# Antibody substitutions against an HxlR family regulator

The target is an HxlR family transcriptional regulator from Bacteroidota.

Target sequence: MANTYERKIPLLDCGHEYIRKVLYGRWKIILLIYIADGISRPGELARNIPQASRRVLDSQLGQLLKHELISKKVFEGAVQHVEYQLTDLGRSLMLVIRIMGKWGNDHIEQLRKTVK

Starting Fv, with heavy (HC) and light (LC) chains each numbered sequentially: VH: EVQLQESGPSLVKPSQTLSLTCSVTGDSITKHRWSWIRKFPGNKLEYMGYIDGDGDALYHPSLKSRISITRDTSKNQYYLQLNSVTTEDTATYYCASLAKSVWGAGTTVTVSS VL: DIVLTQSPATLSVTPGDSVSLSCRASQSIYVFVHWYQQKSHESPRLLIKYEGTPMSGIPSRFSGSGSGTDFTLSINSVETEDFGMYFCQQRNNKLKTFGGGTKLEIK

Here is the predicted structure of the unmutated complex.
């Protein structure tokens, strides 16, 4: 509780601040990766991330929708179902996510020592 | 580790239905997409389609009139049916999880009189 | 409908040569290209995902690059174990189509 002072600081108007806010959330990067790989239904995503509650996943999916990185496609039929897909903006972000992943993997031994 | 194994006949007569089974171990077929892919004698690969974790399938448009992909979650198996085969359907058939980057060993099916 | 065109169809080289294999998409697929190797009597093996990310255990002589429509798999100093078929695959839509392949063979 002692470290919530960040909420009082004015937003920096730069790309790094915006991407930091966009990607804030434990599951957002993995959700983007899974949707890119074709795991696009809410039930499939939940089955692949059993560590997360359904409500947390739905909240982070909602934030990705709000930031227009994904879109929601509703299919009509005997049983209505929902699929998420990457937008063009989301697809362009996957290059950044790939580079982040490469850096993390290249340094994984060092990071294991210092990151809890 | 995820393992996939194809099974079914190696010889099918023209106009009949080709039926193959993929047995999956090490993961649940309800978690992601499971694909059928085939390799023709000329070393060309064709993505035939998939069944997803909810049991819905998507097919290559060129096969849509003759292909069916189904599953049995209690056996952790998924299936390929290809109707009205011709000699041009002679190929090695693979089941695969592209998300897990795992392929079966493949099964060669010859369509011949 | 996304079409992948691989060239050349066949590439004859001596071990030790460095080579580049081309894959061209009919429309932008961003980084959504994967590269496979298939040796005789084996299943396809994924080498590179998302344009340039090597799979675990892939030798460092393999690398990928691209520009959204034009993609390259590079093999620096080809080894005898590298001969076989190479395929690109697009992952930009649900229909995960393959290129026509490049055969890498010994000269």

All structures and binding changes here are computed, and none has been checked by measurement.

## HC His32Pro and LC Phe32Tyr

What happens when HC His32Pro and LC Phe32Tyr are combined?

Prediction: Computed binding goes down sharply, and the mutant cannot be placed reliably on the target. In the starting sequence, HC His32 rests against target Ile39, and LC Phe32 against target Ala36, Leu86, Arg91 and Met94. Proline may distort its loop, or tyrosine's hydroxyl may crowd the patch. The parent sequence stays.

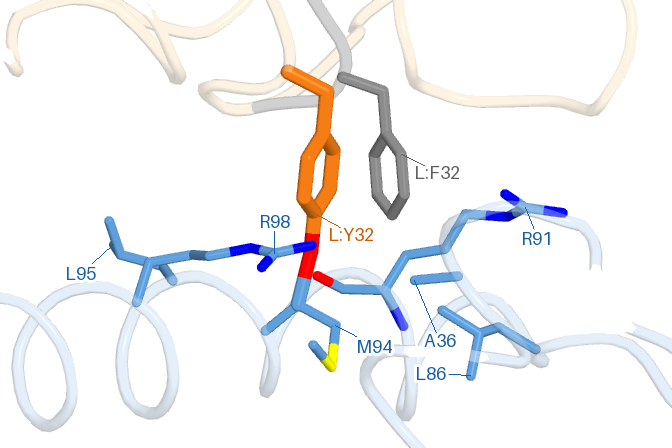
LC Phe32Tyr near target Ala36, Leu86, Arg91 and Met94, with the old side chain gray, the new one orange and target residues blue. The close-ups each come from a single predicted structure, whose polar contacts are dashed; the text follows the consensus of the predictions, so the two can differ.

## HC His32Glu

How does HC His32Glu fare alone?

Prediction: Predicted binding is much stronger. Glutamate lies against target Ile39 just as histidine did, so the local contact does not explain the gain. Elsewhere, hydrogen bonds appear from HC Asp56 to target His81 and from LC Tyr50 to the backbone of target Asp37, although LC Lys94 nears the like-charged target Lys73. This mutant becomes the parent sequence.

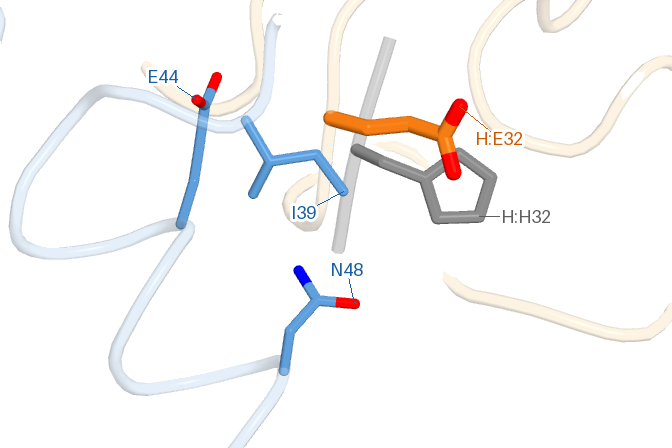
HC His32Glu with target Ile39, Glu44 and Asn48.

## LC Val31Asp

What does LC Val31Asp do in CDR-L1?

Prediction: It is predicted to boost binding. Valine touches target Met94 and Leu95, whereas aspartate keeps Leu95 and forms a salt bridge with target Arg98. LC Tyr50 also shifts, trading several contacts for packing against that arginine. A polar side chain probably suits this charged neighborhood better than valine. The substitution is carried forward.

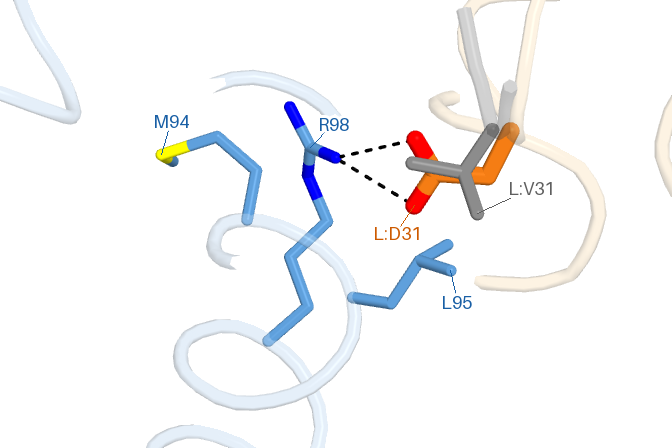
LC Val31Asp with target Met94, Leu95 and Arg98.

## LC Tyr50Gly

How does LC Tyr50Gly affect CDR-L2?

Prediction: The mutant comes out far behind in the prediction, with no dependable binding pose. Tyrosine hydrogen-bonds to target Asp37 and the backbone of target Ala36 while leaning on target Arg98. Glycine has neither hydroxyl nor ring, so an anchor is probably lost. The parent sequence stays.

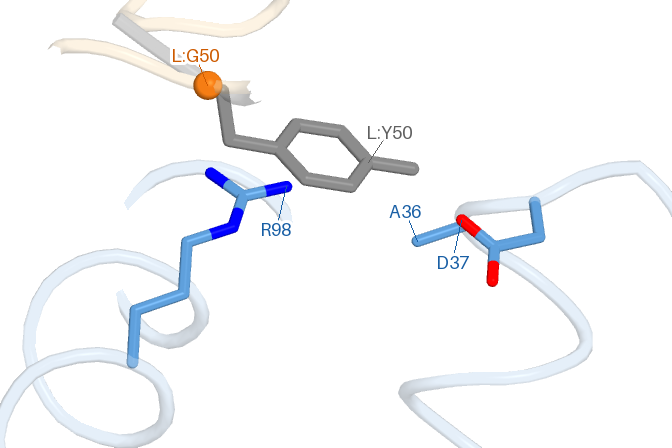
LC Tyr50Gly with target Ala36, Asp37 and Arg98.

## HC Tyr50Met and LC Tyr50Lys

What follows from HC Tyr50Met together with LC Tyr50Lys?

Prediction: Predicted binding is much weaker, and the pose is uncertain. HC Tyr50 only grazes target Glu83, while LC Tyr50 engages target Ala36, Asp37 and Arg98. Lysine removes that ring and may put positive charge beside the arginine. Given the glycine result, the LC substitution is the likelier cause, though it is not isolated. Neither is kept.

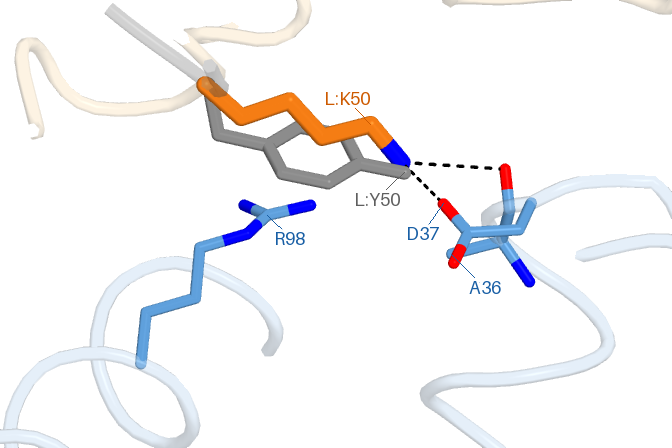
LC Tyr50Lys with target Ala36, Asp37 and Arg98.

## HC Asp56Ser

What is the effect of HC Asp56Ser in CDR-H2?

Prediction: Computed binding goes down steeply. Aspartate forms a salt bridge with target Arg41, but serine makes no lasting contact. HC Thr30 also loses its hydrogen bonds and packing with target Arg47, suggesting that the charge pair helps position the neighboring loop. Aspartate stays.

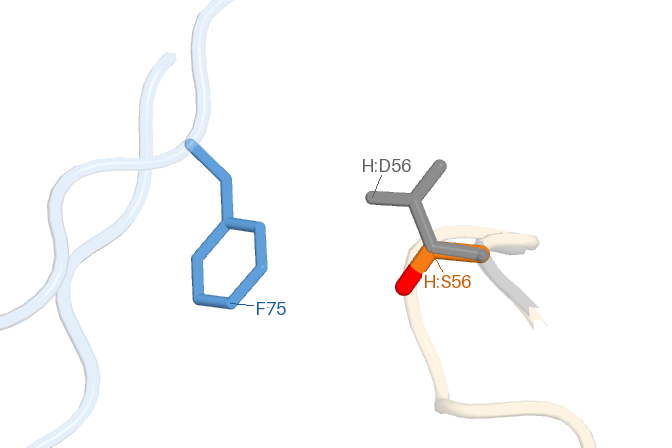
HC Asp56Ser with target Phe75, the old binder overlaid on the new pose.

## HC Ala99Gly and LC Tyr30Phe

How do HC Ala99Gly and LC Tyr30Phe compare with the parent sequence?

Prediction: The mutant is expected to be a weaker binder. In CDR-H3, alanine's contact with target Ile39 gives way to glycine's faint touch on target Asp37. Phenylalanine preserves the packing on target Asp88, Arg91 and Ser92 but loses tyrosine's hydrogen bond to Asp88. Either loss could contribute, and neither substitution is kept.

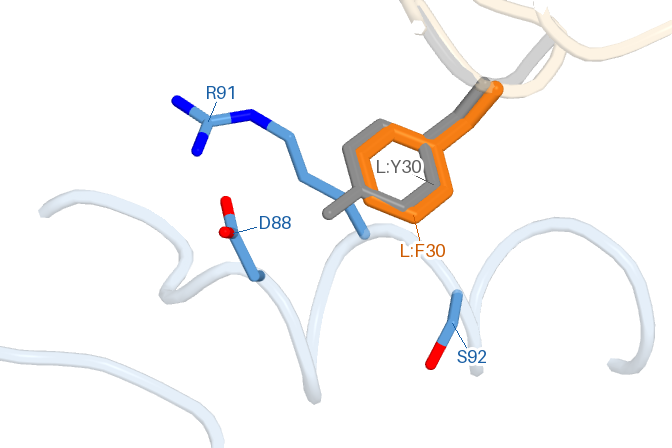
LC Tyr30Phe with target Asp88, Arg91 and Ser92.

## HC Asp54Glu

What does lengthening a side chain through HC Asp54Glu do?

Prediction: Predicted binding is stronger. Aspartate forms salt bridges with target Arg41 and Arg47. Glutamate keeps only the Arg47 bridge while still resting against Arg41. The contacts offer no clear reason for the gain, though the extra methylene may let the acid sit more comfortably. This mutant becomes the parent sequence.

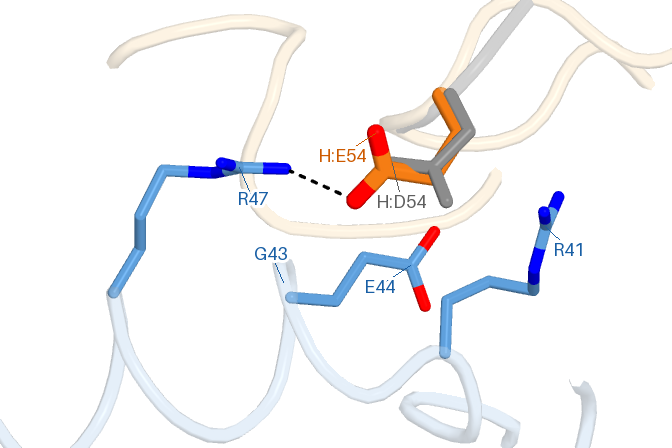
HC Asp54Glu with target Arg41, Gly43, Glu44 and Arg47.

## LC Asp31Glu and LC Asn92Ser

How does the pairing of LC Asp31Glu and LC Asn92Ser fare?

Prediction: It is predicted to diminish binding. Glutamate retains the bridge to target Arg98 but leaves target Leu95. In CDR-L3, asparagine hydrogen-bonds to target Arg91 through both backbone and side chain, whereas the shorter serine hardly reaches it. The bridge from HC Arg33 to target Glu83 also disappears. The two effects cannot be separated, and the parent sequence stays.

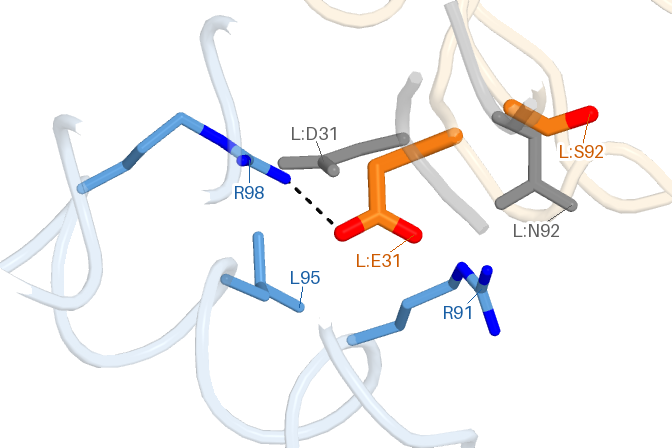
LC Asp31Glu and LC Asn92Ser with target Arg91, Leu95 and Arg98.

## HC Leu98Asn and LC Tyr30Trp

What results from HC Leu98Asn combined with LC Tyr30Trp?

Prediction: The mutant comes out ahead in the prediction. Leucine has no stable target contact, but asparagine hydrogen-bonds to the backbone of target Asp37, and neighboring HC Ala99 now packs against that residue. Tryptophan covers target Asp88, Arg91 and Ser92 without tyrosine's hydrogen bond, so that bond appears dispensable in this setting. Either substitution could supply the gain, and both are carried forward.

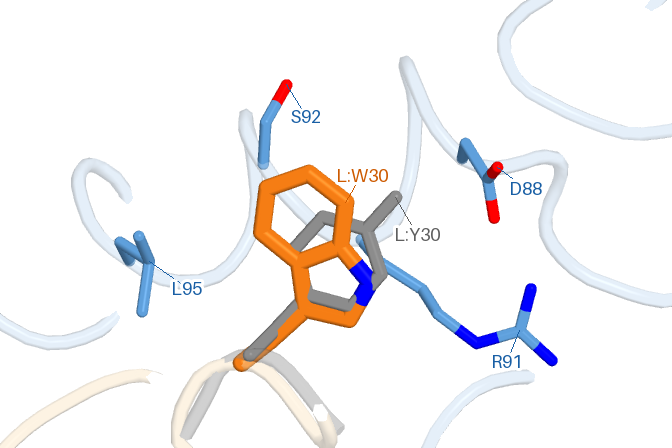
LC Tyr30Trp with target Asp88, Arg91, Ser92 and Leu95.

## LC Asp31Ser

What happens with LC Asp31Ser?

Prediction: Computed binding is about the same. Serine gives up the contact with target Leu95 and the bridge to target Arg98, which it only brushes. The advantage of aspartate over valine may therefore owe more to polarity than to charge. The parent sequence stays.

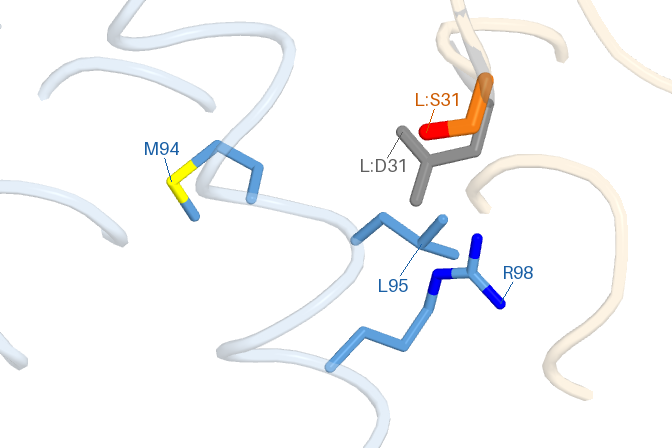
LC Asp31Ser with target Met94, Leu95 and Arg98.

## LC Phe32Ser

How does LC Phe32Ser affect the interface?

Prediction: Predicted binding is essentially unchanged. Phenylalanine sits against target Ala36, Leu86 and Arg91, while serine makes no persistent contact. The ring apparently contributes less than its contacts suggest in this parent sequence, which is retained.

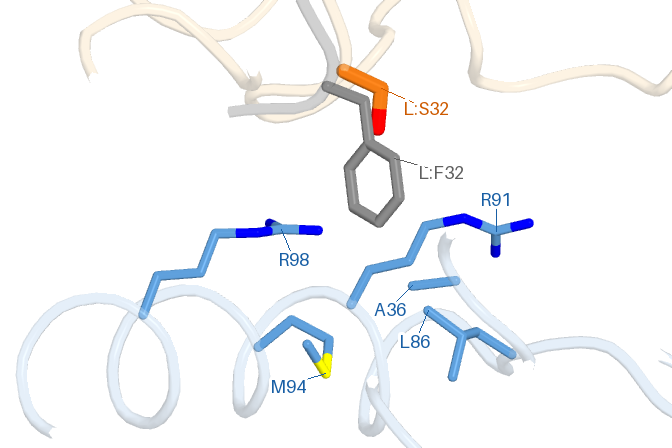
LC Phe32Ser with target Ala36, Leu86, Arg91, Met94 and Arg98.

## LC Phe32Glu

What does LC Phe32Glu do at the same position?

Prediction: The mutant comes out roughly level in the prediction. Glutamate exchanges the ring's packing for a salt bridge with target Arg91, while LC Asn92 loses a hydrogen bond to that arginine. These changes may offset each other. Phenylalanine stays.

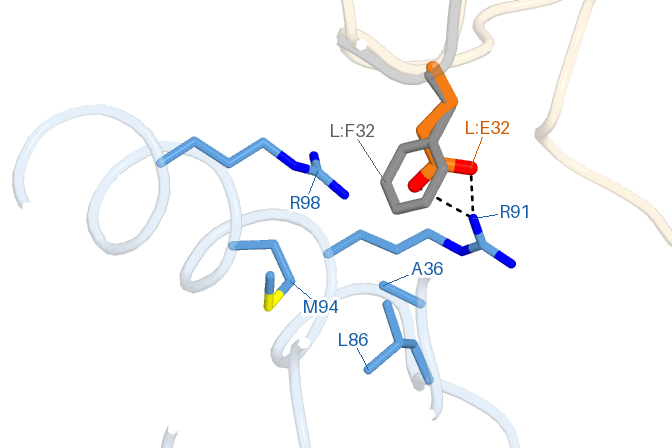
LC Phe32Glu with target Ala36, Leu86, Arg91, Met94 and Arg98.

## HC Gly53Ser and HC Glu54Gln

What is the joint effect of HC Gly53Ser and HC Glu54Gln?

Prediction: Computed binding goes down. Serine adds contacts with target Glu44 but loses glycine's backbone hydrogen bond to target Arg47. Glutamine rests against target Arg41 and His81, lacking glutamate's bridge to Arg47 and its bond to the Glu44 backbone. HC Arg33 and HC Asn98 also lose their bonds to the target backbone. A looser hold on Arg47 is a plausible cause, but neither substitution is tested alone. The parent sequence stays.

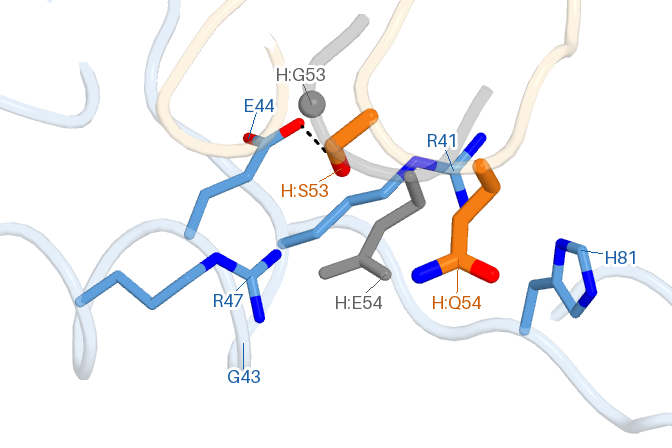
HC Gly53Ser and HC Glu54Gln with target Arg41, Gly43, Glu44, Arg47 and His81.

## HC Lys31Tyr

How does HC Lys31Tyr fare in CDR-H1?

Prediction: The mutant is expected to be a comparable binder. Tyrosine keeps lysine's packing on target Arg47 and the backbone hydrogen bond to target Asn48, but no longer packs against Asn48. HC Thr30 also loses a hydrogen bond to Arg47. Lysine stays.

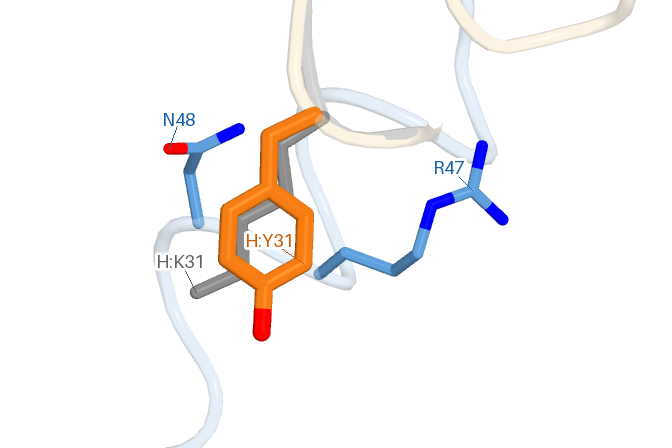
HC Lys31Tyr with target Arg47 and Asn48.

## HC Lys31Asn

What does HC Lys31Asn do?

Prediction: Computed binding hardly moves. Asparagine loses the packing on target Arg47 and Asn48, yet the binder's backbone still bonds to Asn48. Since all three side chains allow that bond, this position probably works mainly through its backbone. The parent sequence stays.

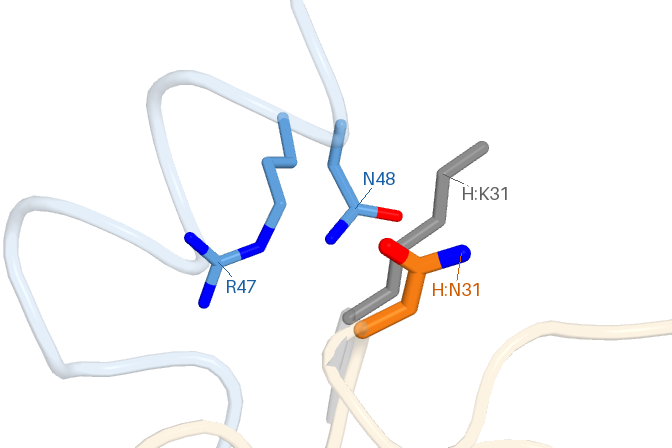
HC Lys31Asn with target Arg47 and Asn48.

## LC Asp31Gln

What is the outcome of LC Asp31Gln?

Prediction: Predicted binding is similar. Glutamine loses the bridge to target Arg98 and only skims target Arg91 and Leu95. As with serine, a neutral polar residue seems sufficient. Aspartate stays.

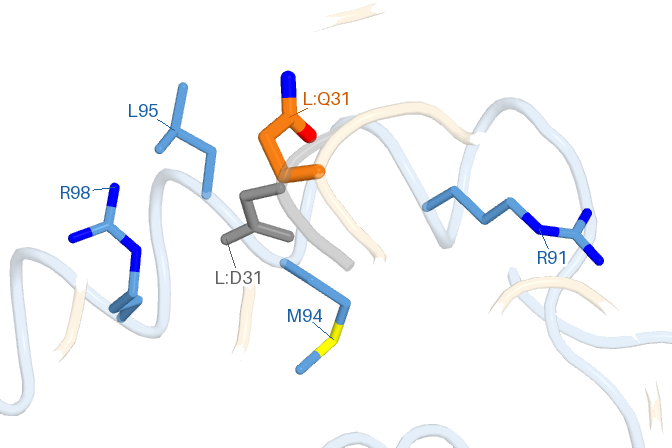
LC Asp31Gln with target Arg91, Met94, Leu95 and Arg98.

## The final sequence and what the predictions favor

The best design carries HC His32Glu, HC Asp54Glu, HC Leu98Asn, LC Tyr30Trp and LC Val31Asp. Its predicted binding is much stronger than that of the starting Fv, and its interface is modelled with confidence.

Final sequence: VH: EVQLQESGPSLVKPSQTLSLTCSVTGDSITKERWSWIRKFPGNKLEYMGYIDGEGDALYHPSLKSRISITRDTSKNQYYLQLNSVTTEDTATYYCASNAKSVWGAGTTVTVSS VL: DIVLTQSPATLSVTPGDSVSLSCRASQSIWDFVHWYQQKSHESPRLLIKYEGTPMSGIPSRFSGSGSGTDFTLSINSVETEDFGMYFCQQRNNKLKTFGGGTKLEIK

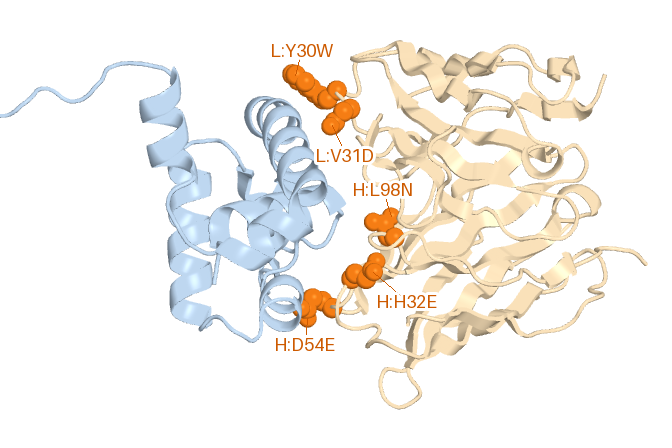
The final complex, with the target pale blue, the binder pale orange and side chains that differ from the start as orange spheres.

The predictions favor an acidic CDR-H2 facing target Arg41 and Arg47, particularly HC Asp56 and HC Glu54, with HC Gly53 alongside. They favor glutamate at HC 32 beside target Ile39, and tyrosine at LC 50 to span target Ala36, Asp37 and Arg98. With support only from paired substitutions, they also favor HC Asn98 and HC Ala99 near target Asp37, and LC Trp30 and LC Asn92 at target Arg91.

LC 31 appears to prefer a polar residue, which need not be charged. HC 31 and LC 32 each tolerate quite different side chains. The clearest things to avoid are removing the ring at LC 50 and losing the acid at HC 56. HC Pro32 with LC Tyr32 is also strongly disfavored, though only as a pair.